User: The target is a DUF86 domain-containing protein from Chloroflexota: MSEQQHALEEMREAVESVLRYTSRGCSSATCDRVRVAWLGNQLRTIGRRAAELSPALRDDFPELPWDRLIELTDESSGTPAGMTADEMQRFVERELPRLRKALKQSRAEG

The starting design is a 79-residue minibinder: MREYLERILKKLKRFFIEDDSPEAKVLKEVVEEFLKRIDKAEKDDEVSDEYVEEIFELAIWLYMFAADVELRAEREEEN

Predicted structure:
């Protein structure tokens, strides 16, 4: 298995995990702190794996916002790309379904 | 229950020594709060159903987070 196939699989797993649990409620502020930190870590992972992909492989998914995904690795402000919790949630809702769909189709490429 | 959770938390603490991310710092703080909640639930027979539900929610998120940072589930770590 290639290093790039491993990175793609890690991205798929992170995207799927986020989408599966993004609608899960938290009944306490402490739970919500863990959820937000978990989300930030998942977005950072997606960005790191995206940065590991070759330009040639990224060209197979031209519709994806690669520059914005790679920005997720920048946590100099304390969160991926300096996003607030609400901004991360909107990013997930807007971008990750498209990412999941694109990454899922590449798995089926024979 | 307590021994099970202690093994997960010990693994997380070791990992957090190696990871300086902002997310790891938040998780360390929550782990300490989680341990206090477990201790209270074991000692206080009058904890509410809501308090117990919060413990389960925290346990689920901590487990998922451990898996995400490449930590093993407790049964895999024991191998």
């Amino acid at each position: 298995m290639s290093e790039q196939q491993h990175a793609l699989e890690e991205m798929r797993e992170a995207v799927e995990s986020v989408l599966r649990y993004t609608s899960r409620g938290c009944s306490s502020a402490t739970c919500d702190r863990v959820r937000v930190a978990w989300l930030g870590n998942q977005l950072r992972t997606i960005g790191r794996r995206a940065a590991e992909l070759s330009p040639a492989l990224r060209d197979d998914f031209p519709e994806l916002p690669w520059d914005r995904l790679i920005e997720l690795t920048d946590e100099s402000s304390g969160t991926p790309a300096g996003m607030t919790a609400d901004e991360m949630q909107r990013f997930v809702e807007r971008e990750l379904p498209r990412l999941r769909k694109a990454l899922k189709q590449s798995r089926a490429e024979g | 229950m307590r021994e099970y959770l202690e093994r997960i938390l010990k693994k997380l603490k070791r990992f957090f020594i190696e990871d300086d991310s902002p997310e790891a710092k938040v998780l360390k703080e929550v782990v300490e709060e989680f341990l206090k909640r477990i201790d209270k639930a074991e000692k206080d027979d009058e904890v509410s159903d809501e308090y117990v539900e919060e413990i389960f929610e925290l346990a689920i998120w901590l487990y998922m987070f451990a898996a995400d940072v490449e930590l093993r589930a407790e049964r895999e770590e024991e191998n």

Where does it sit?

Advisor: The binder's second and third helices cover a largely hydrophobic patch around target Val34, Ala37 and Trp38, with salt bridges to target Arg33 and Arg44 nearby. All structures and effects on binding here come from computation, not experiment.

User: What does R37N/D68L/V69Y do as a first step?

Advisor: It is predicted to diminish binding greatly, so the start remains the working design. Originally, binder Arg37 hydrogen-bonds to target Thr30, binder Asp68 rests against target Gln42, and binder Val69 has no stable partner. The mutant cannot be placed reliably, leaving the cause open.

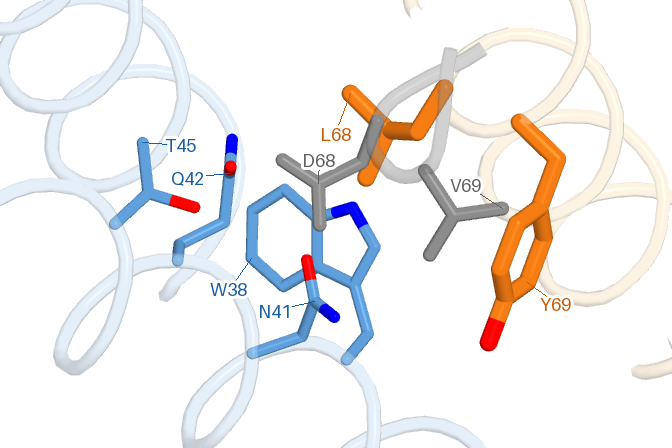
D68L and V69Y, with old side chains gray and new ones orange, beside target Trp38, Asn41, Gln42 and Thr45 in blue. The close-ups each come from a single predicted structure, whose polar contacts are dashed; the description keeps to bonds found in a majority of the models.

User: What about D20A/I60F/M64V?

Advisor: This is predicted to boost binding and becomes the working design. On the binder's third helix, Ile60 only grazed target Arg24, whereas Phe60 lies against it and target Tyr21. Binder Val64 keeps methionine's contacts with target Tyr21 and Trp38, and loop position 20 stays unengaged. The broader aromatic surface may help, but the mutations aren't separated.

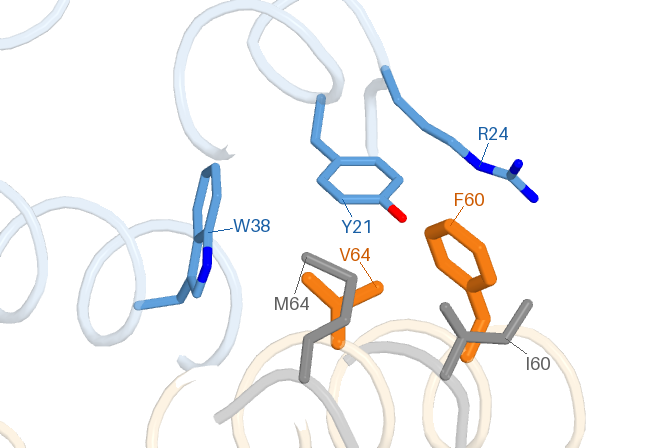
M64V and I60F beside target Tyr21, Arg24 and Trp38.

User: And L62A?

Advisor: It is predicted to be harmful and is dropped. Either side chain only brushes target Val34, yet contacts shift elsewhere, and binder Asp19 loses its salt bridge to target Arg44. The leucine may help position the binder's helices.

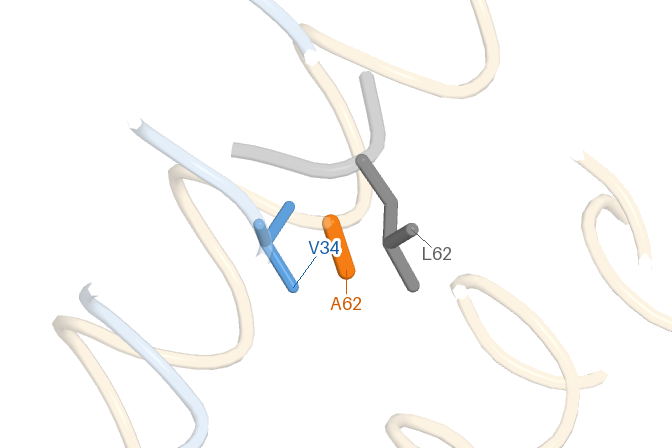
L62A beside target Val34.

User: How does D19Q/A41I/V64R fare?

Advisor: The mutant is predicted to bind more weakly and isn't kept. Neutral Gln19 in the binder's loop gives up the salt bridge to target Arg44, a plausible cost. Binder Arg64 still meets target Tyr21 and Trp38, adding a hydrogen bond to the tyrosine, while binder position 41 stays off the interface.

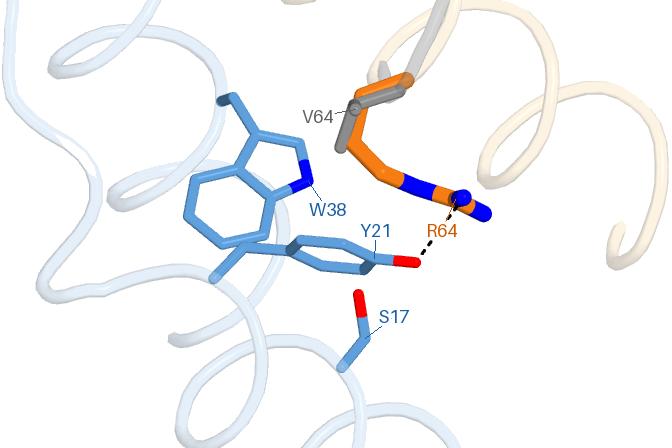
V64R beside target Ser17, Tyr21 and Trp38.

User: What happens with E29K/L58P/F60L?

Advisor: Predicted binding diminishes sharply, and the working design stands. No dependable complex emerges. Binder Glu29 paired with target Arg33, which lysine would repel, and binder Phe60 covered target Tyr21 and Arg24. Replacing binder Leu58, which sat on target Thr30 and Cys31, with proline could also distort the third helix.

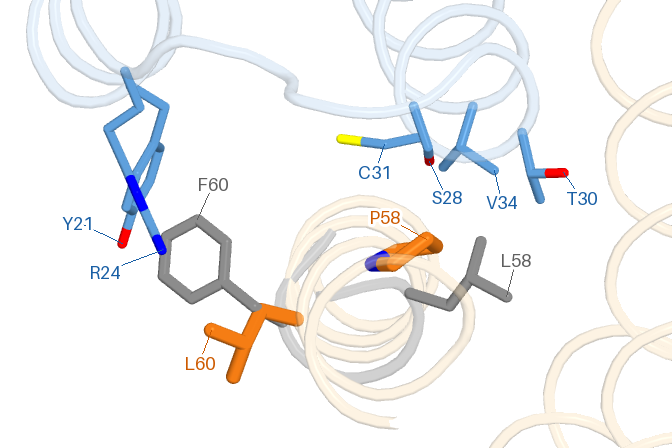
L58P and F60L near target Tyr21, Arg24, Thr30 and Cys31.

User: And F60Y/V64E/E76A?

Advisor: It is predicted to be very harmful and is discarded. Its binding geometry is uncertain, but binder Glu64 would put a charge where valine met target Tyr21 and Trp38. Removing binder Glu76 sacrifices a salt bridge to target Arg49, though it also removes a like charge near target Glu10.

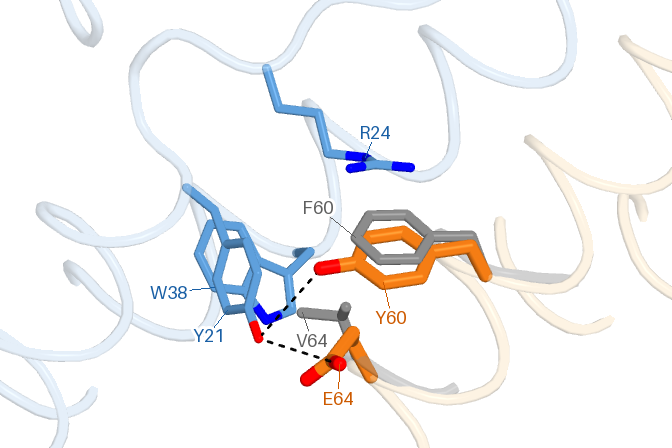
F60Y and V64E beside target Tyr21, Arg24 and Trp38.

User: What does V30D/E57M/R75E do?

Advisor: This variant is predicted to bind far more weakly and is set aside. Without a trustworthy structure, only the old contacts offer clues. Binder Val30 nestled against target Thr30 and Val34, an awkward setting for a charge. Binder Glu57 hydrogen-bonded to target Ser27, and binder Arg75 paired with target Glu13; their replacements are ill suited to those roles.

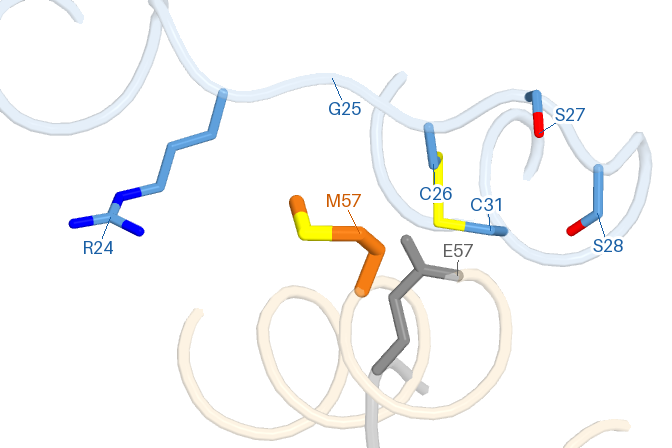
E57M beside target Cys26, Ser27 and Cys31.

User: What about D68T alone?

Advisor: It is predicted to be helpful and joins the working design. Just before this step, binder Asp68 hydrogen-bonds to target Ser17, Trp38 and Gln42. Threonine keeps only the bond to Trp38, while binder Arg72 gains one to target Asn41. A small, neutral, polar group may be easier to bury here than a carboxylate.

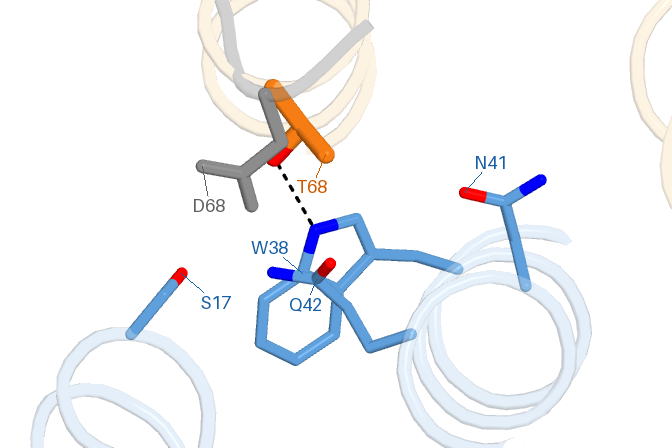
D68T among target Ser17, Trp38, Asn41 and Gln42.

User: And L9V/F60Q/R72Q?

Advisor: The result is predicted to bind more tightly, so all three carry forward. Binder Gln72 preserves the hydrogen bonds to target Asn41 and Thr45 without holding a positive charge near target Arg44, which may explain the gain. Binder Gln60 gives up phenylalanine's packing and merely skims target Arg24, while binder position 9 stays out of contact. Binder Leu58 and Leu62 also settle onto target Val34.

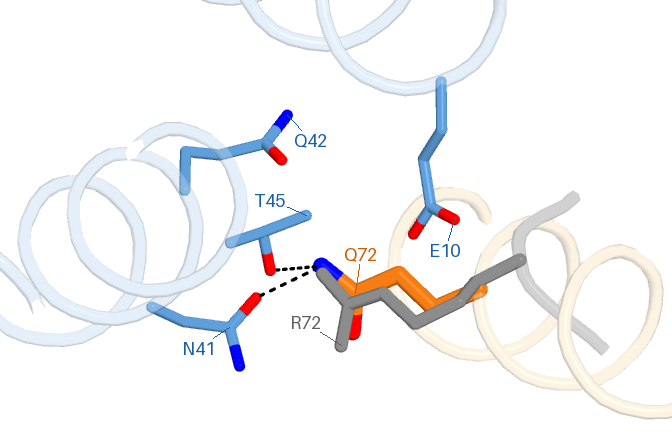
R72Q near target Glu10, Asn41, Gln42 and Thr45.

User: How does L5N/V26A/Q60F turn out?

Advisor: It is predicted to diminish binding greatly and is rejected. Binder Val26 lay against target Arg33 and Ala37, whereas alanine hardly reaches Ala37, and the binder's loop lets go of target Arg44. Binder Asn5, away from the target, might unsettle the fold. Binder Phe60 regains target Tyr21 and Arg24 without rescuing the combination.

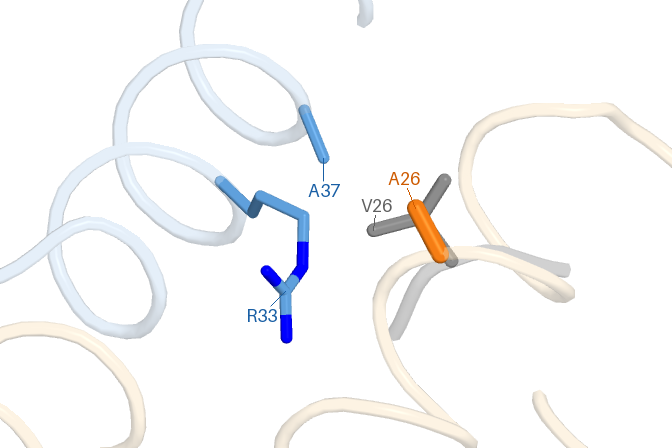
V26A beside target Arg33 and Ala37.

User: What about P22K/R37K/F65Q?

Advisor: Much weaker binding is predicted, so nothing carries forward. The new arrangement is unresolved. Binder Phe65 covered target Ala37, Trp38 and Asn41, a surface glutamine probably fills poorly. Also at risk are binder Pro22's contact with target Glu75 and Gly78, and binder Arg37's bond to target Thr30.

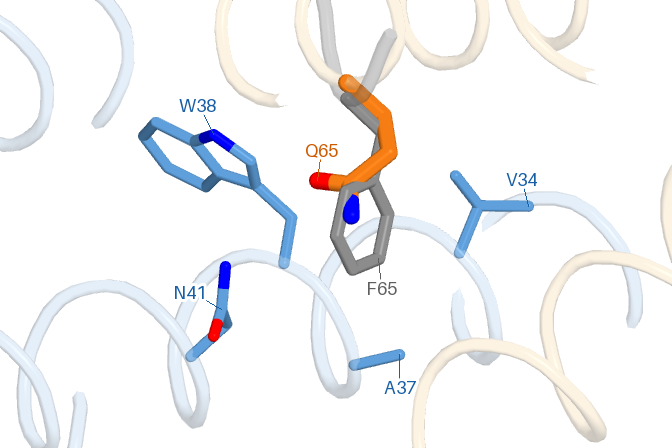
F65Q beside target Val34, Ala37, Trp38 and Asn41.

User: And F16I/L58V/F65E?

Advisor: This step is predicted to be very harmful and is dropped. There is no reliable placement, but binder Glu65 would bring a charge against target Ala37 and Trp38. Binder Val58 may fall short of target Thr30, Cys31 and Val34, which leucine reached. Binder Phe16 had no lasting target contact.

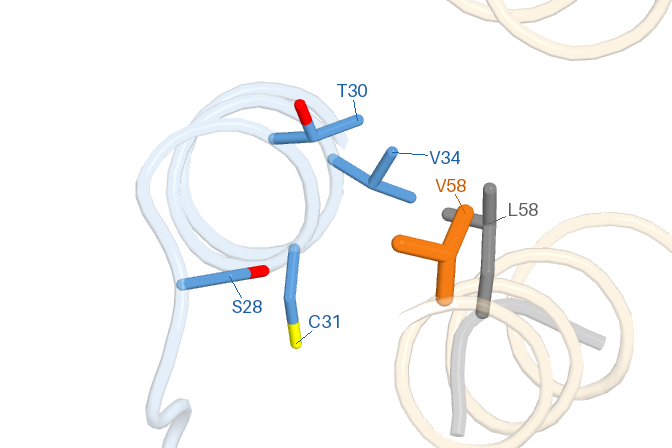
L58V beside target Ser28, Thr30, Cys31 and Val34.

User: What does T68L do?

Advisor: It is predicted to diminish binding steeply, so threonine stays. Leucine touches target Trp38, Asn41 and Gln42 but cannot supply threonine's hydrogen bond to Trp38. The binder's loop also loses target Arg44, suggesting that the added bulk shifts the binder.

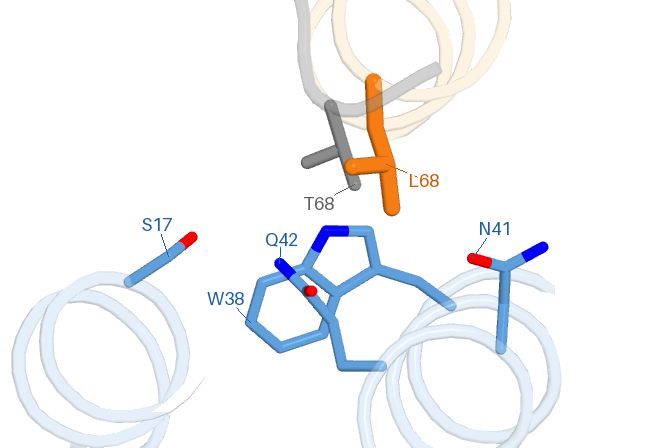
T68L among target Ser17, Trp38, Asn41 and Gln42.

User: And E53Q?

Advisor: It is predicted to be harmless, with essentially no change, and isn't adopted. Neither side chain at this third-helix position engages the target consistently.

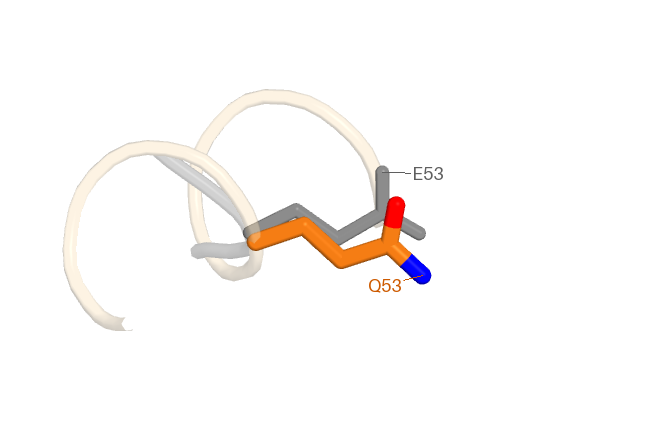
E53Q, with no target residue close enough to draw.

User: How about S21D/E54P/V64A?

Advisor: The mutant is predicted to bind far more weakly and is discarded. Its position on the target is uncertain. Binder Ser21 hydrogen-bonded to target Arg44, and binder Glu54 touched target Ser28. Proline may disturb the third helix, while binder Ala64 offers less surface to target Tyr21 and Trp38.

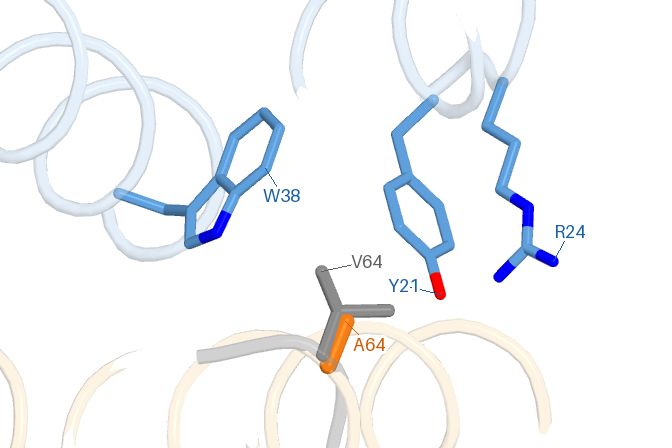
V64A beside target Tyr21, Arg24 and Trp38.

User: What happens with V26P?

Advisor: Predicted binding diminishes greatly, so valine remains. Its packing against target Arg33 and Ala37 dwindles to a glancing touch on Arg33. Binder Leu27 picks up target Val34 and Ala37, but the binder's loop loses target Arg44. Proline probably distorts the early part of the second helix.

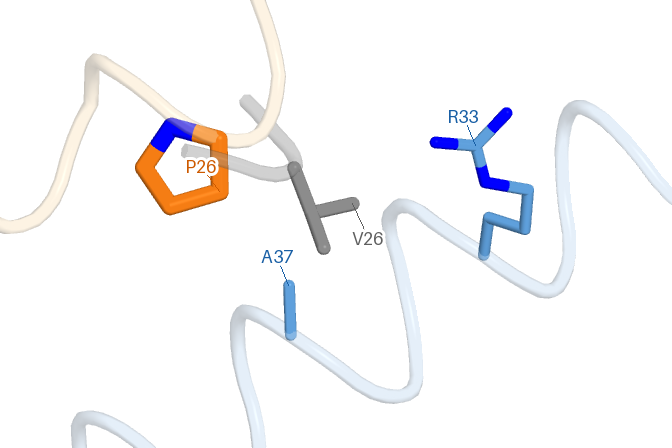
V26P beside target Arg33 and Ala37.

User: And E23N/F65E/E78I?

Advisor: It is predicted to be very harmful and isn't kept. No credible complex shows why. Binder Asn23 cannot reproduce glutamate's salt bridge to target Arg44, and binder Glu65 again swaps a ring for a charge beside target Trp38. Binder Glu78's contact with target His6 may change too.

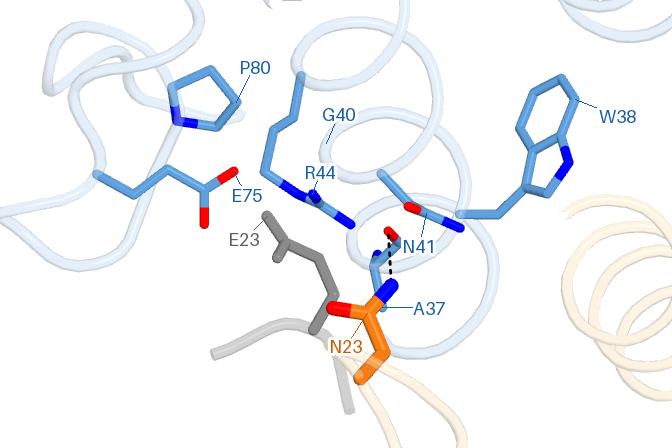
E23N near target Ala37, Gly40, Asn41, Arg44 and Glu75.

User: What about T68F?

Advisor: It is predicted to bind much more weakly, leaving the working design unchanged. Phenylalanine meets target Ala14 and Gln42 but loses threonine's packing and hydrogen bond with target Trp38. Alongside the aspartate and leucine results, this suggests a site suited to a small, uncharged hydrogen-bonding side chain.

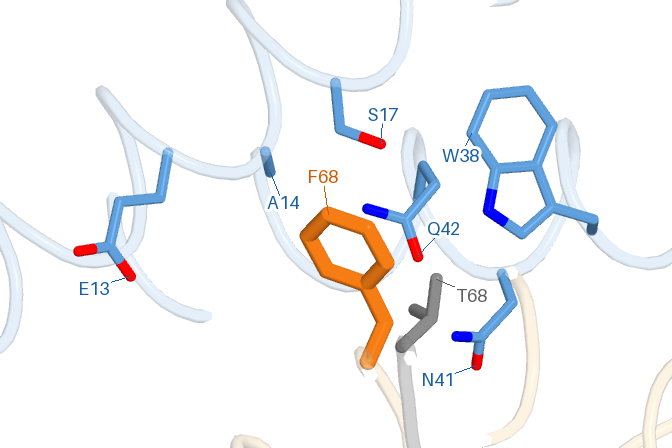
T68F near target Ala14, Trp38 and Gln42.

User: Which design is best overall?

Advisor: The one carrying L9V/D20A/I60Q/M64V/D68T/R72Q, which is predicted to bind far more tightly than the start: MREYLERIVKKLKRFFIEDASPEAKVLKEVVEEFLKRIDKAEKDDEVSDEYVEEIFELAQWLYVFAATVELQAEREEEN

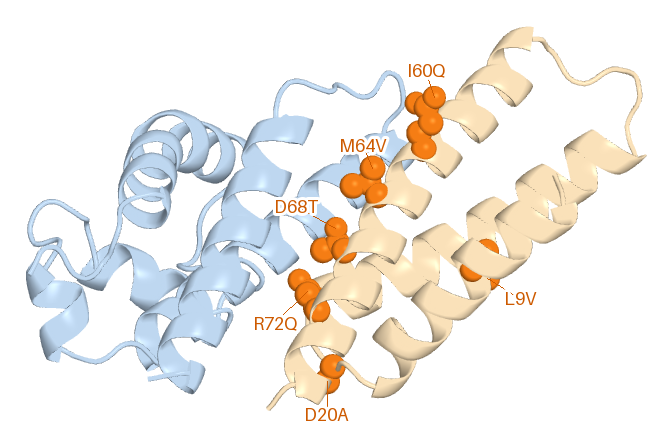
The final complex, with the target pale blue, the binder pale orange and side chains that differ from the start as orange spheres.

User: What does this target want from a binder?

Advisor: The predictions favor a hydrophobic center, with binder Val26, Val30, Leu58, Trp61, Leu62, Val64 and Phe65 covering the area around target Tyr21, Val34, Ala37 and Trp38. Beside it, they favor neutral polar groups: binder Thr68 for target Trp38 and, less certainly, binder Gln72 for target Asn41 and Thr45. At the rim, binder Asp19 and Glu23 pair with target Arg44, binder Glu29 with target Arg33, and binder Arg75 with target Glu13, while binder Glu57 hydrogen-bonds to target Ser27.

Single mutations in the binder argue against large hydrophobic residues at 68, proline at 26 and alanine at 62. Combined mutations suggest, more tentatively, avoiding charges at 30, 64 and 65, prolines in the third helix, and loss of the acidic partners for target Arg44.